The target is a DUF262 domain-containing protein from Prevotellaceae.

Target sequence: MIEDVLKTAFAMIDELDNRVRNMEYINSQEFICDLLRTVDYSKDEIDENKRIMYAKYLTACCHIDNAENRCKRMFLELMEKIDGLDFYILKSLKNTFDGKNAIERIYSKYNDEYNSDVSKKEVMNHFYYLTSLGLIEMSDQEEVEAFLQKYKECLSSSTFRKAHLYQRTTLGDDLYHFISKIDMSSCSEAD

Starting minibinder sequence: SKMTEAQYKDAKLDLMALLFIIEDEGDSGDKSNEELMKVIDDAEAVHKQIKEYLEEQEEEEEQ

Computed backbone of the complex, before any changes:
Amino acid sequence: MIEDVLKTAFAMIDELDNRVRNMEYINSQEFICDLLRTVDYSKDEIDENKRIMYAKYLTACCHIDNAENRCKRMFLELMEKIDGLDFYILKSLKNTFDGKNAIERIYSKYNDEYNSDVSKKEVMNHFYYLTSLGLIEMSDQEEVEAFLQKYKECLSSSTFRKAHLYQRTTLGDDLYHFISKIDMSSCSEAD
Amino acid sequence: SKMTEAQYKDAKLDLMALLFIIEDEGDSGDKSNEELMKVIDDAEAVHKQIKEYLEEQEEEEEQ
């Protein structure tokens, strides 16, 4: 298990674009400390997807844009508490223009992409959990009020289609962007 | 009237749960319009309590 996380992480680090791979950090004592801490969090993890998330975390620490990020320890603590569906929700909340509500969009796409069978209620429970962690929030009070008013108006008209009710918090945004740097900077995904 | 901070946090989670029901039941059609209106009314009541709490906190900070 420990070897698997480390093998995956070093493979991902090797795949980072040389221009963004922070070799000064990788050769530093700070990297050793971050590696040992990641190993300590992941040592008993049996879920392969979660082991991949820990490997992604360590790889993200090696990205030059994440150099000296003071939140790395807090992000590791958050990564320990969330799963792949949680992270997929964080990723998905930017894309609200497809004509379906966020729950329906995530439910459909996640099940297709990961060959999974999570229910809509399970997705709802993950939204609840992410809110309790401070990673997502309801949109501002004016948008919530407008949604409720518009829904009341549309009940008999049957034309209500879309609401932007949920968004990442600043913390959720920072966590998502910390990890997602590696996806945008791999050698195979330039632009 | 006077919510604690813990009650405010609970109210936000309650509102989120009610909004989930509204979105889910609106798609499925399993609830009657009367049942959906009751959920919407409950969501509005919780949202009003949240707005009152935030207004009270703003007033206390100005003192």
């Amino acid at each position: 298990m420990i070897e698997d996380v480390l093998k995956t992480a070093f493979a991902m680090i090797d795949e980072l674009d040389n221009r963004v791979r922070n070799m000064e950090y990788i050769n530093s004592q700070e990297f050793i400390c971050d590696l040992l801490r990641t190993v300590d969090y992941s040592k008993d993890e049996i879920d392969e997807n979660k082991r991949i998330m820990y490997a992604k975390y360590l790889t993200a620490c090696c990205h030059i844009d994440n150099a000296e990020n003071r939140c790395k320890r807090m992000f590791l603590e958050l990564m320990e508490k969330i799963d792949g569906l949680d992270f997929y929700i964080l990723k998905s909340l930017k894309n609200t223009f497809d004509g379906k509500n966020a729950i329906e969009r995530i439910y459909s796409k996640y099940n297709d992409e990961y060959n999974s069978d999570v229910s809509k209620k399970e997705v709802m429970n993950h939204f609840y959990y992410l809110t309790s962690l401070g990673l997502i929030e309801m949109s501002d009070q004016e948008e919530v009020e407008a949604f409720l008013q518009k829904y009341k108006e549309c009940l008999s008209s049957s034309t209500f289609r879309k609401a932007h009710l949920y968004q990442r918090t600043t913390l959720g945004d920072d966590l998502y962007h910390f990890i997602s740097k590696i996806d945008m900077s791999s050698c195979s995904e330039a632009d | 009237s006077k919510m604690t901070e813990a009650q405010y946090k609970d109210a936000k989670l309650d509102l989120m749960a009610l909004l989930f029901i509204i979105e889910d039941e609106g798609d499925s059609g399993d609830k009657s319009n009367e049942e959906l209106m009751k959920v919407i009314d409950d969501a509005e009541a919780v949202h009003k309590q949240i707005k009152e709490y935030l207004e009270e906190q703003e007033e206390e900070e100005e003192q």

All structures here were computed, and each change in binding reflects how a structure prediction model judged that variant's interface, not a measurement.

## Trial 1: A17R/E23Y

A17R/E23Y, both in the binder's first helix, was disfavored by the calculation relative to the starting design. A17 had made no lasting contact, while E23 had rested against target N101 and L165. Both side chains grew, and the variant could not be placed reliably on the target, so neither mutation could be singled out.

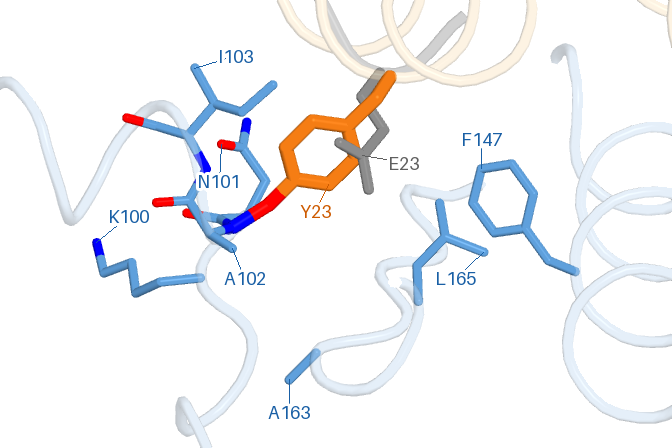
E23Y near target N101, I103, F147 and L165, with the old side chain gray, the new one orange and target residues blue. Dashes in these pictures mark polar contacts in a single prediction; the text counts only contacts that most of the models share.

## Trial 2: G26L/I40D/A43I

Predicted affinity decreased with G26L/I40D/A43I. The backbone of binder G26 had hydrogen-bonded to target Y151. On the second helix, I40 had leaned on target Y151 and K152, and A43 on L148. No dependable binding mode emerged for the variant. A carboxylate on this largely nonpolar patch could have been costly, as could extra bulk at the two small positions.

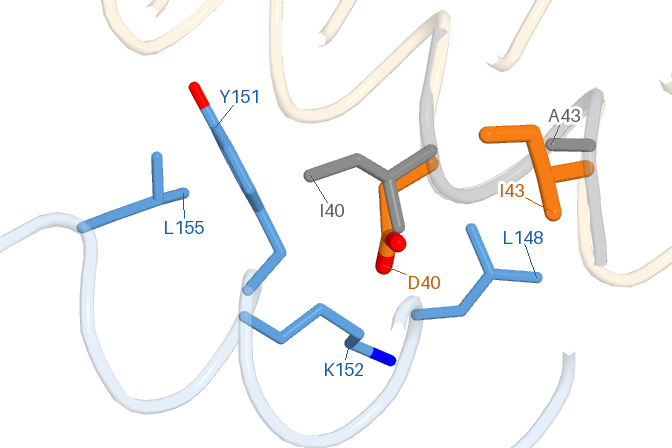
I40D and A43I overlaid on the earlier design's pose, beside target L148, Y151 and K152.

## Trial 3: N33R/A43S/L54K

N33R/A43S/L54K, all in the second helix, was expected to reduce affinity. Binder N33 had only grazed target L155, while A43 had met L148 and L54 had met Q141. The variant's position was too uncertain to read new contacts. Serine may have suited the neighboring leucine less well than alanine did, but it was not tested alone.

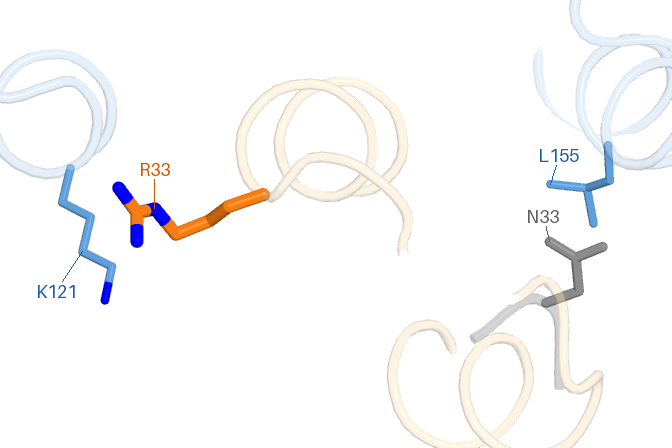
N33R overlaid on the earlier design's pose, with target K121 and L155.

## Trial 4: E23Y

On its own, E23Y lowered predicted affinity. Exchanging the flexible glutamate beside target N101 and L165 for a rigid aromatic ring again left the complex without a trustworthy arrangement. In the starting design, then, this mutation was unfavorable even without A17R.

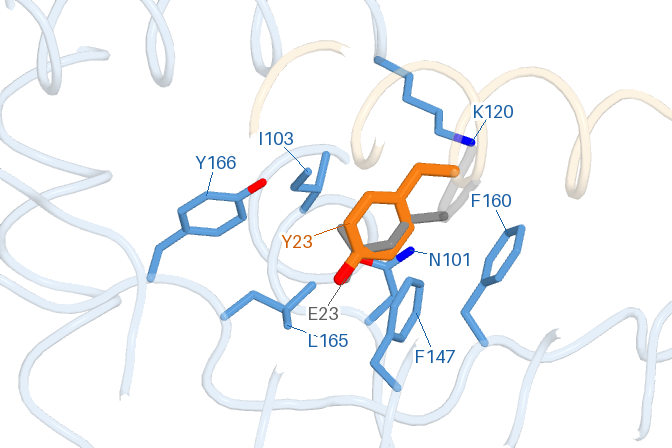
E23Y among target N101, I103, F147 and L165.

## Trial 5: H47N

The calculation favored H47N, which became the incumbent. In the second helix, histidine had lain against target Q141, V144 and E145. Asparagine kept the contacts with Q141 and V144, gave up E145, and formed a hydrogen bond to the Q141 backbone.

Binder L15 and L19 now also reached target V144, and I40 reached L148. The smaller amide probably let both helices settle more snugly while supplying a well-placed polar anchor.

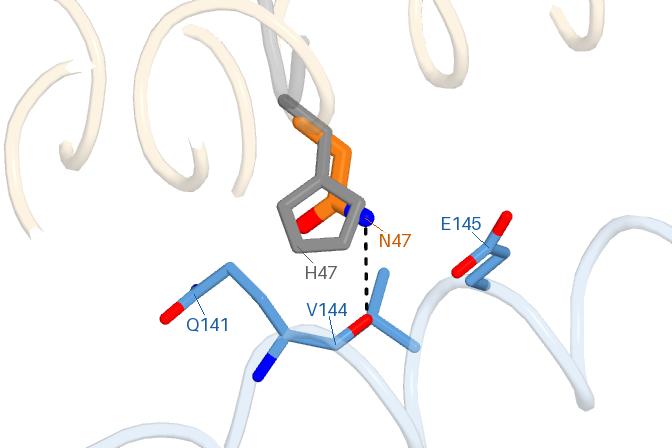
H47N with target Q141, V144 and E145.

## Trial 6: L19V/F20I/E23Y

Against the new incumbent, L19V/F20I/E23Y was expected to reduce affinity. Binder L19 had touched target V144, F147 and L148, whereas valine met M138. F20 had spanned target I103, K120 and M124, but isoleucine retained only M124.

Binder Y23 left target N101 for I103, F147 and K162, with backbone-mediated hydrogen bonds to K120 and A163. Binder D24 gained target M124, and E44 lost its packing against K152. Losing the broad phenylalanine ring may have outweighed the new contacts, though the three mutations could not be separated.

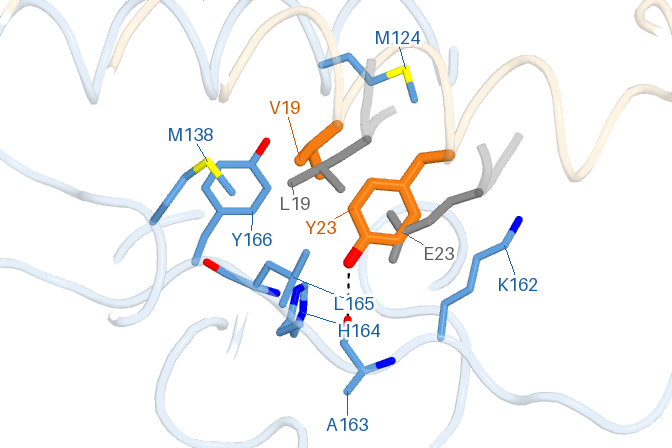
E23Y and L19V with target M124, M138, K162 and A163.

## Trial 7: L19V/L54K

Predicted affinity increased with L19V/L54K, and the pair was carried forward with H47N. Valine again traded target V144, F147 and L148 for M138. Toward the end of the second helix, L54 had only brushed target Q141, while lysine hydrogen-bonded to it. An amine is a natural partner for a glutamine's amide oxygen.

Binder L13, A17 and E23 picked up target T131, Y128 and F147, respectively, while I22 lost F147 and E44 lost its packing against K152. Neither mutation could take sole credit, but both had appeared in disfavored combinations, so a poor group result had not ruled out its members.

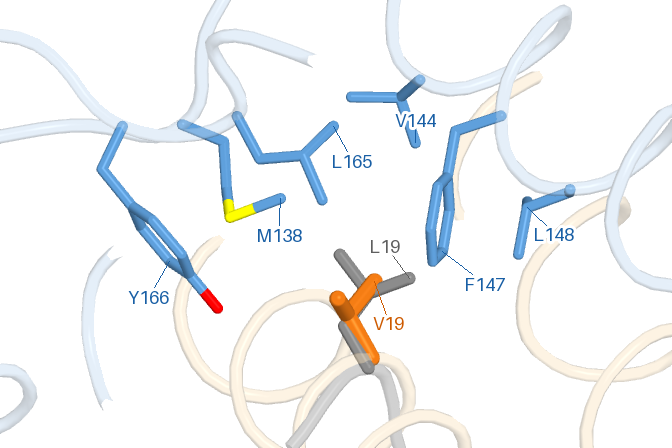
L19V with target M138, V144, F147 and L148.

## Trial 8: E23Y

Added to this incumbent, E23Y was disfavored by the calculation. Glutamate had contacted target N101 and F147, and tyrosine lay against I103 and Y166 instead. Binder L13 gained target S132 and L36 gained L155, while A17 lost Y128. The ring found plausible hydrophobic partners, so the contacts did not clearly explain the decline.

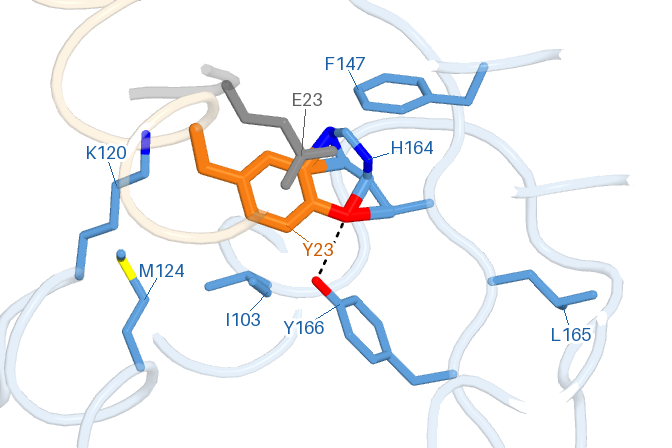
E23Y with target I103, F147 and Y166.

## Trial 9: L13F/E44K/N47E

L13F/E44K/N47E brought a large decrease in predicted affinity. Binder L13 had sat against target Y128 and T131, E44 had touched L148 and formed a salt bridge with K152, and N47 had bonded to the Q141 backbone. The model found no convincing placement for the variant.

Each mutation was suspect. Phenylalanine added bulk, lysine put a positive charge near target K152, and glutamate could not donate a hydrogen bond as asparagine can and brought a negative charge near target E145.

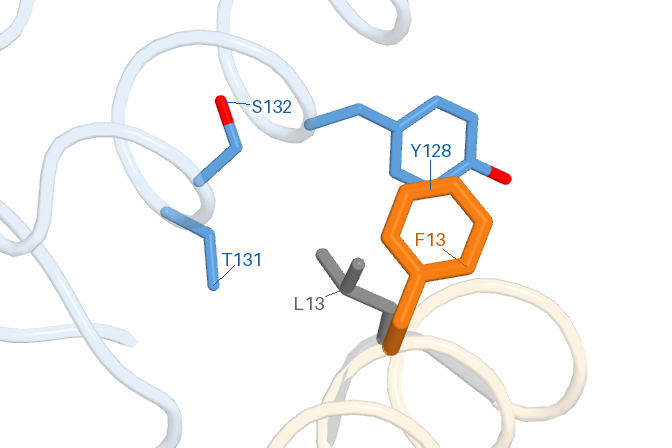
L13F overlaid on the earlier design's pose, with target Y128, T131 and S132.

## Trial 10: A17R/D27A/K48R

A17R/D27A/K48R left predicted affinity essentially unchanged, and the incumbent stayed. Binder position 17 touched target Y128 with either side chain, and position 48 remained off the interface. D27A removed a salt bridge to target R161, leaving an alanine that skimmed Y151, while binder M37 gained target L155. The bridge appeared dispensable, unless the other changes offset its loss.

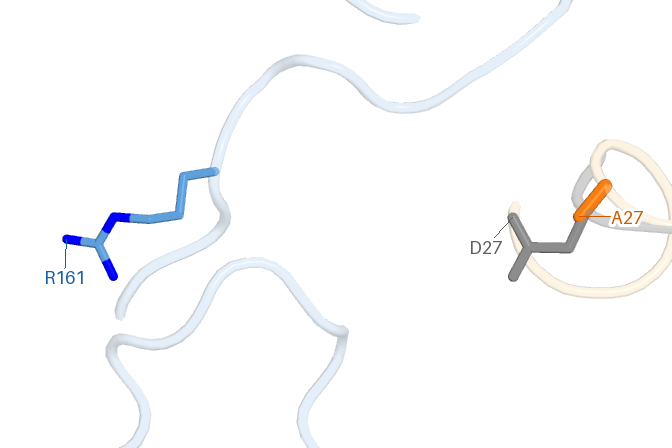
D27A with target R161.

## Trial 11: D27E/E62A

The calculation was indifferent to D27E/E62A, which was not kept. The longer glutamate preserved the salt bridge to target R161, and binder M37 again gained target L155. Position 62, near the binder's C-terminus, had no stable contact before or after. Either acid seemed to serve at position 27.

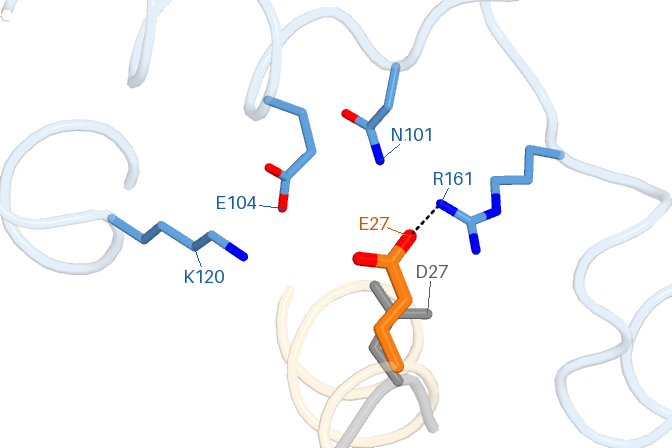
D27E with target E104, K120 and R161.

## Trial 12: E23Y/D27E/L36M

E23Y/D27E/L36M was expected to enhance affinity and became the incumbent. Where binder E23 had met target N101 and F147, tyrosine now fitted against N101, I103 and F160. The acid at position 27 switched its salt bridge from target R161 to K120, although this brought it near the like-charged E104. Binder L36 had made no consistent contact, but the longer, flexible methionine reached target Y151.

Binder K12 also gained a salt bridge to target E137, L13 reached S132, and I22 reached F160. In exchange, M16 lost target F127, A17 lost its firm contact with Y128, and I22 lost a backbone hydrogen bond to Y151.

E23Y had been disfavored alone, and D27E had been neutral alongside E62A. The gain could therefore have come from L36M, which was never isolated, or from the mutations together accommodating the tyrosine beside target F160.

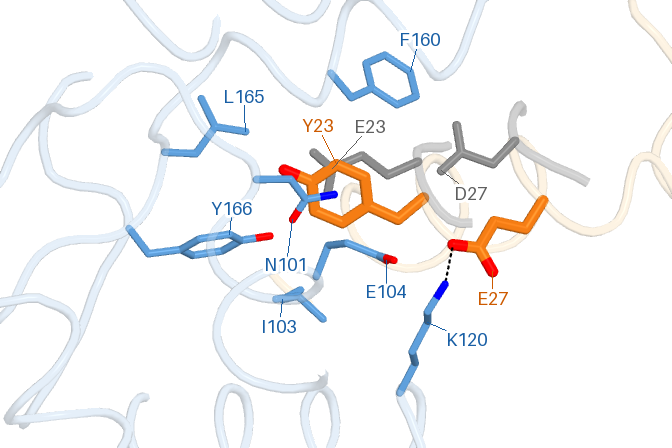
E23Y and D27E with target N101, I103, E104, K120 and F160.

## Trial 13: A17R/E25A

With A17R/E25A, predicted affinity decreased. Arginine, like alanine, only skimmed target Y128, and E25A removed a marginal contact with Y151. Elsewhere, binder M16 lost target Y128, and K54 lost a hydrogen bond that it made to the S139 backbone in the incumbent. These indirect losses may have mattered more than the local changes.

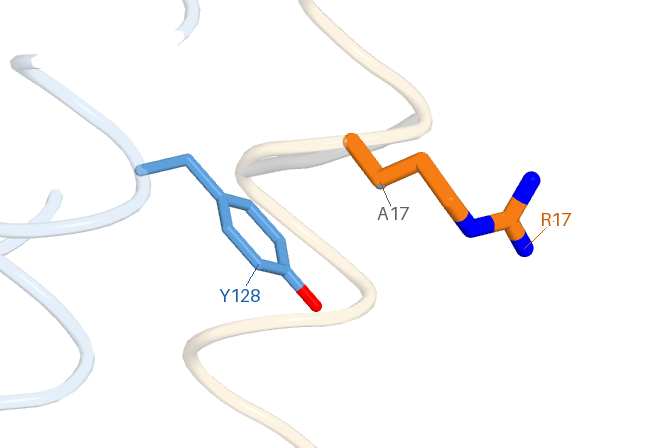
A17R with target Y128.

## Trial 14: Q7E/D42R

Q7E/D42R was disfavored by the calculation, although neither binder position engaged the target before or after. Binder Y23 gained target L165, and D24 gained M124 and a salt bridge to K120. However, K12 lost its bridge to target E137, M16 lost Y128, and K54 lost the S139 bond. The pattern suggested a shifted fit, but the contacts did not show how these charge changes would cause it.

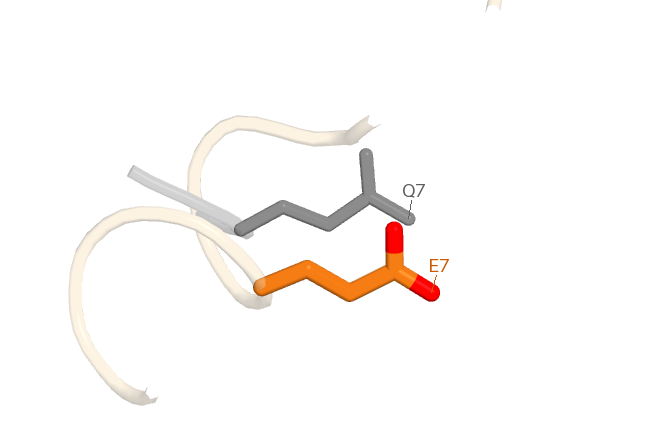
Q7E, with no target residue close enough to be drawn.

## Trial 15: L15Y

L15Y was expected to reduce affinity sharply. The first-helix leucine had nestled against target M138 and V144, and with tyrosine there the model could not settle on a bound arrangement. As a lone mutation, this pointed directly at position 15. The site probably lacked room for a larger, rigid ring with a polar hydroxyl.

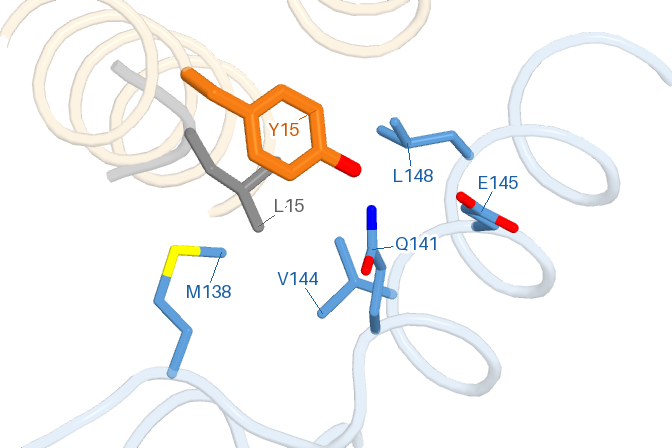
L15Y with target M138, Q141, V144 and L148.

## Trial 16: A17R/E58A

Predicted affinity fell steeply with A17R/E58A. Arginine lacked even alanine's faint contact with target Y128, and position 58 stayed off the interface. Binder M16 exchanged target Y128 for I136, I22 lost F160, and K54 again lost the S139 bond. These changes did not readily account for so large a drop. A17R never appeared in a favored variant, but it was never tested alone and had been tolerated in trial 10.

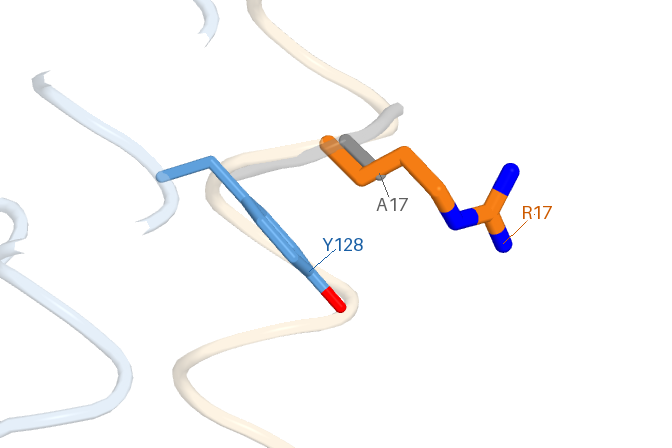
A17R with target Y128.

## Trial 17: D14E/D30S

D14E/D30S made no appreciable difference to predicted affinity, and the incumbent was retained. Neither position 14 in the first helix nor position 30 in the loop had a persistent target contact with either side chain, which was consistent with the neutral result.

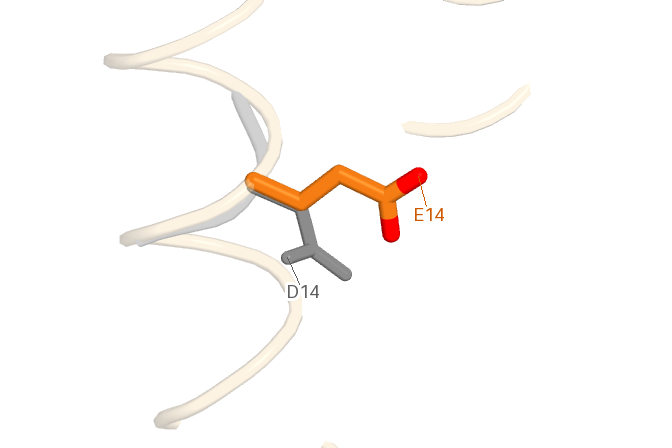
D14E, with no target residue near enough to be shown.

## The final design

The best design came from trial 12 and carried L19V/E23Y/D27E/L36M/H47N/L54K. Its interface was modelled with confidence, and its predicted affinity was far above that of the start.

Final sequence: SKMTEAQYKDAKLDLMALVFIIYDEGESGDKSNEEMMKVIDDAEAVNKQIKEYKEEQEEEEEQ

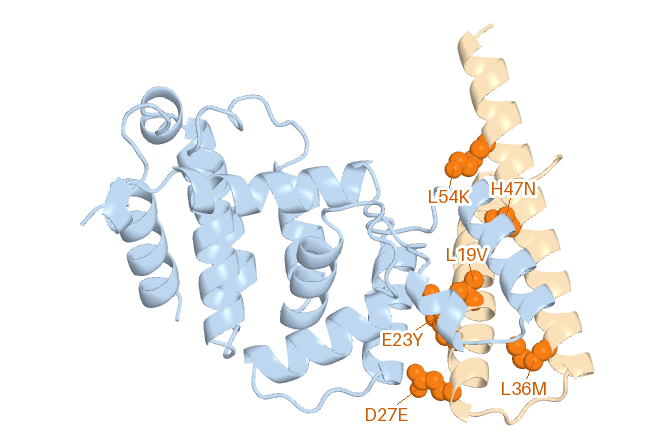
The whole final complex, with the target pale blue, the binder pale orange and the side chains that differ from the start as orange spheres.

## What the target wants from a binder

The predictions favored a hydrophobic face on the first helix. Binder L13 and M16 covered target Y128 and T131, while L15, M16 and V19 gathered around M138. The aromatic F20 met target I103, M124, F127 and Y166. I22 and Y23 reached target F160, though tyrosine was favored only in the company of D27E/L36M.

On the second helix, the favored arrangement put nonpolar M36, M37, I40 and a small A43 along target L148, Y151 and K152. Acidic D41 and E44 paired with target K152, and basic K51 with E145. Around target Q141, the calculation preferred hydrogen-bond donors: a compact asparagine at 47, the only mutation favored on its own, and lysine at 54, favored together with L19V. At the edges, binder K12 and E27 paired with target E137 and K120.

The clearest thing to avoid was tyrosine at position 15. Combinations that removed the ring at 20, put an acid at 40 or 47, replaced A43 or reversed the charge at 44 were also disfavored, with individual blame unresolved. Arginine at 17 showed no predicted benefit, and mutations away from the interface were neutral at best.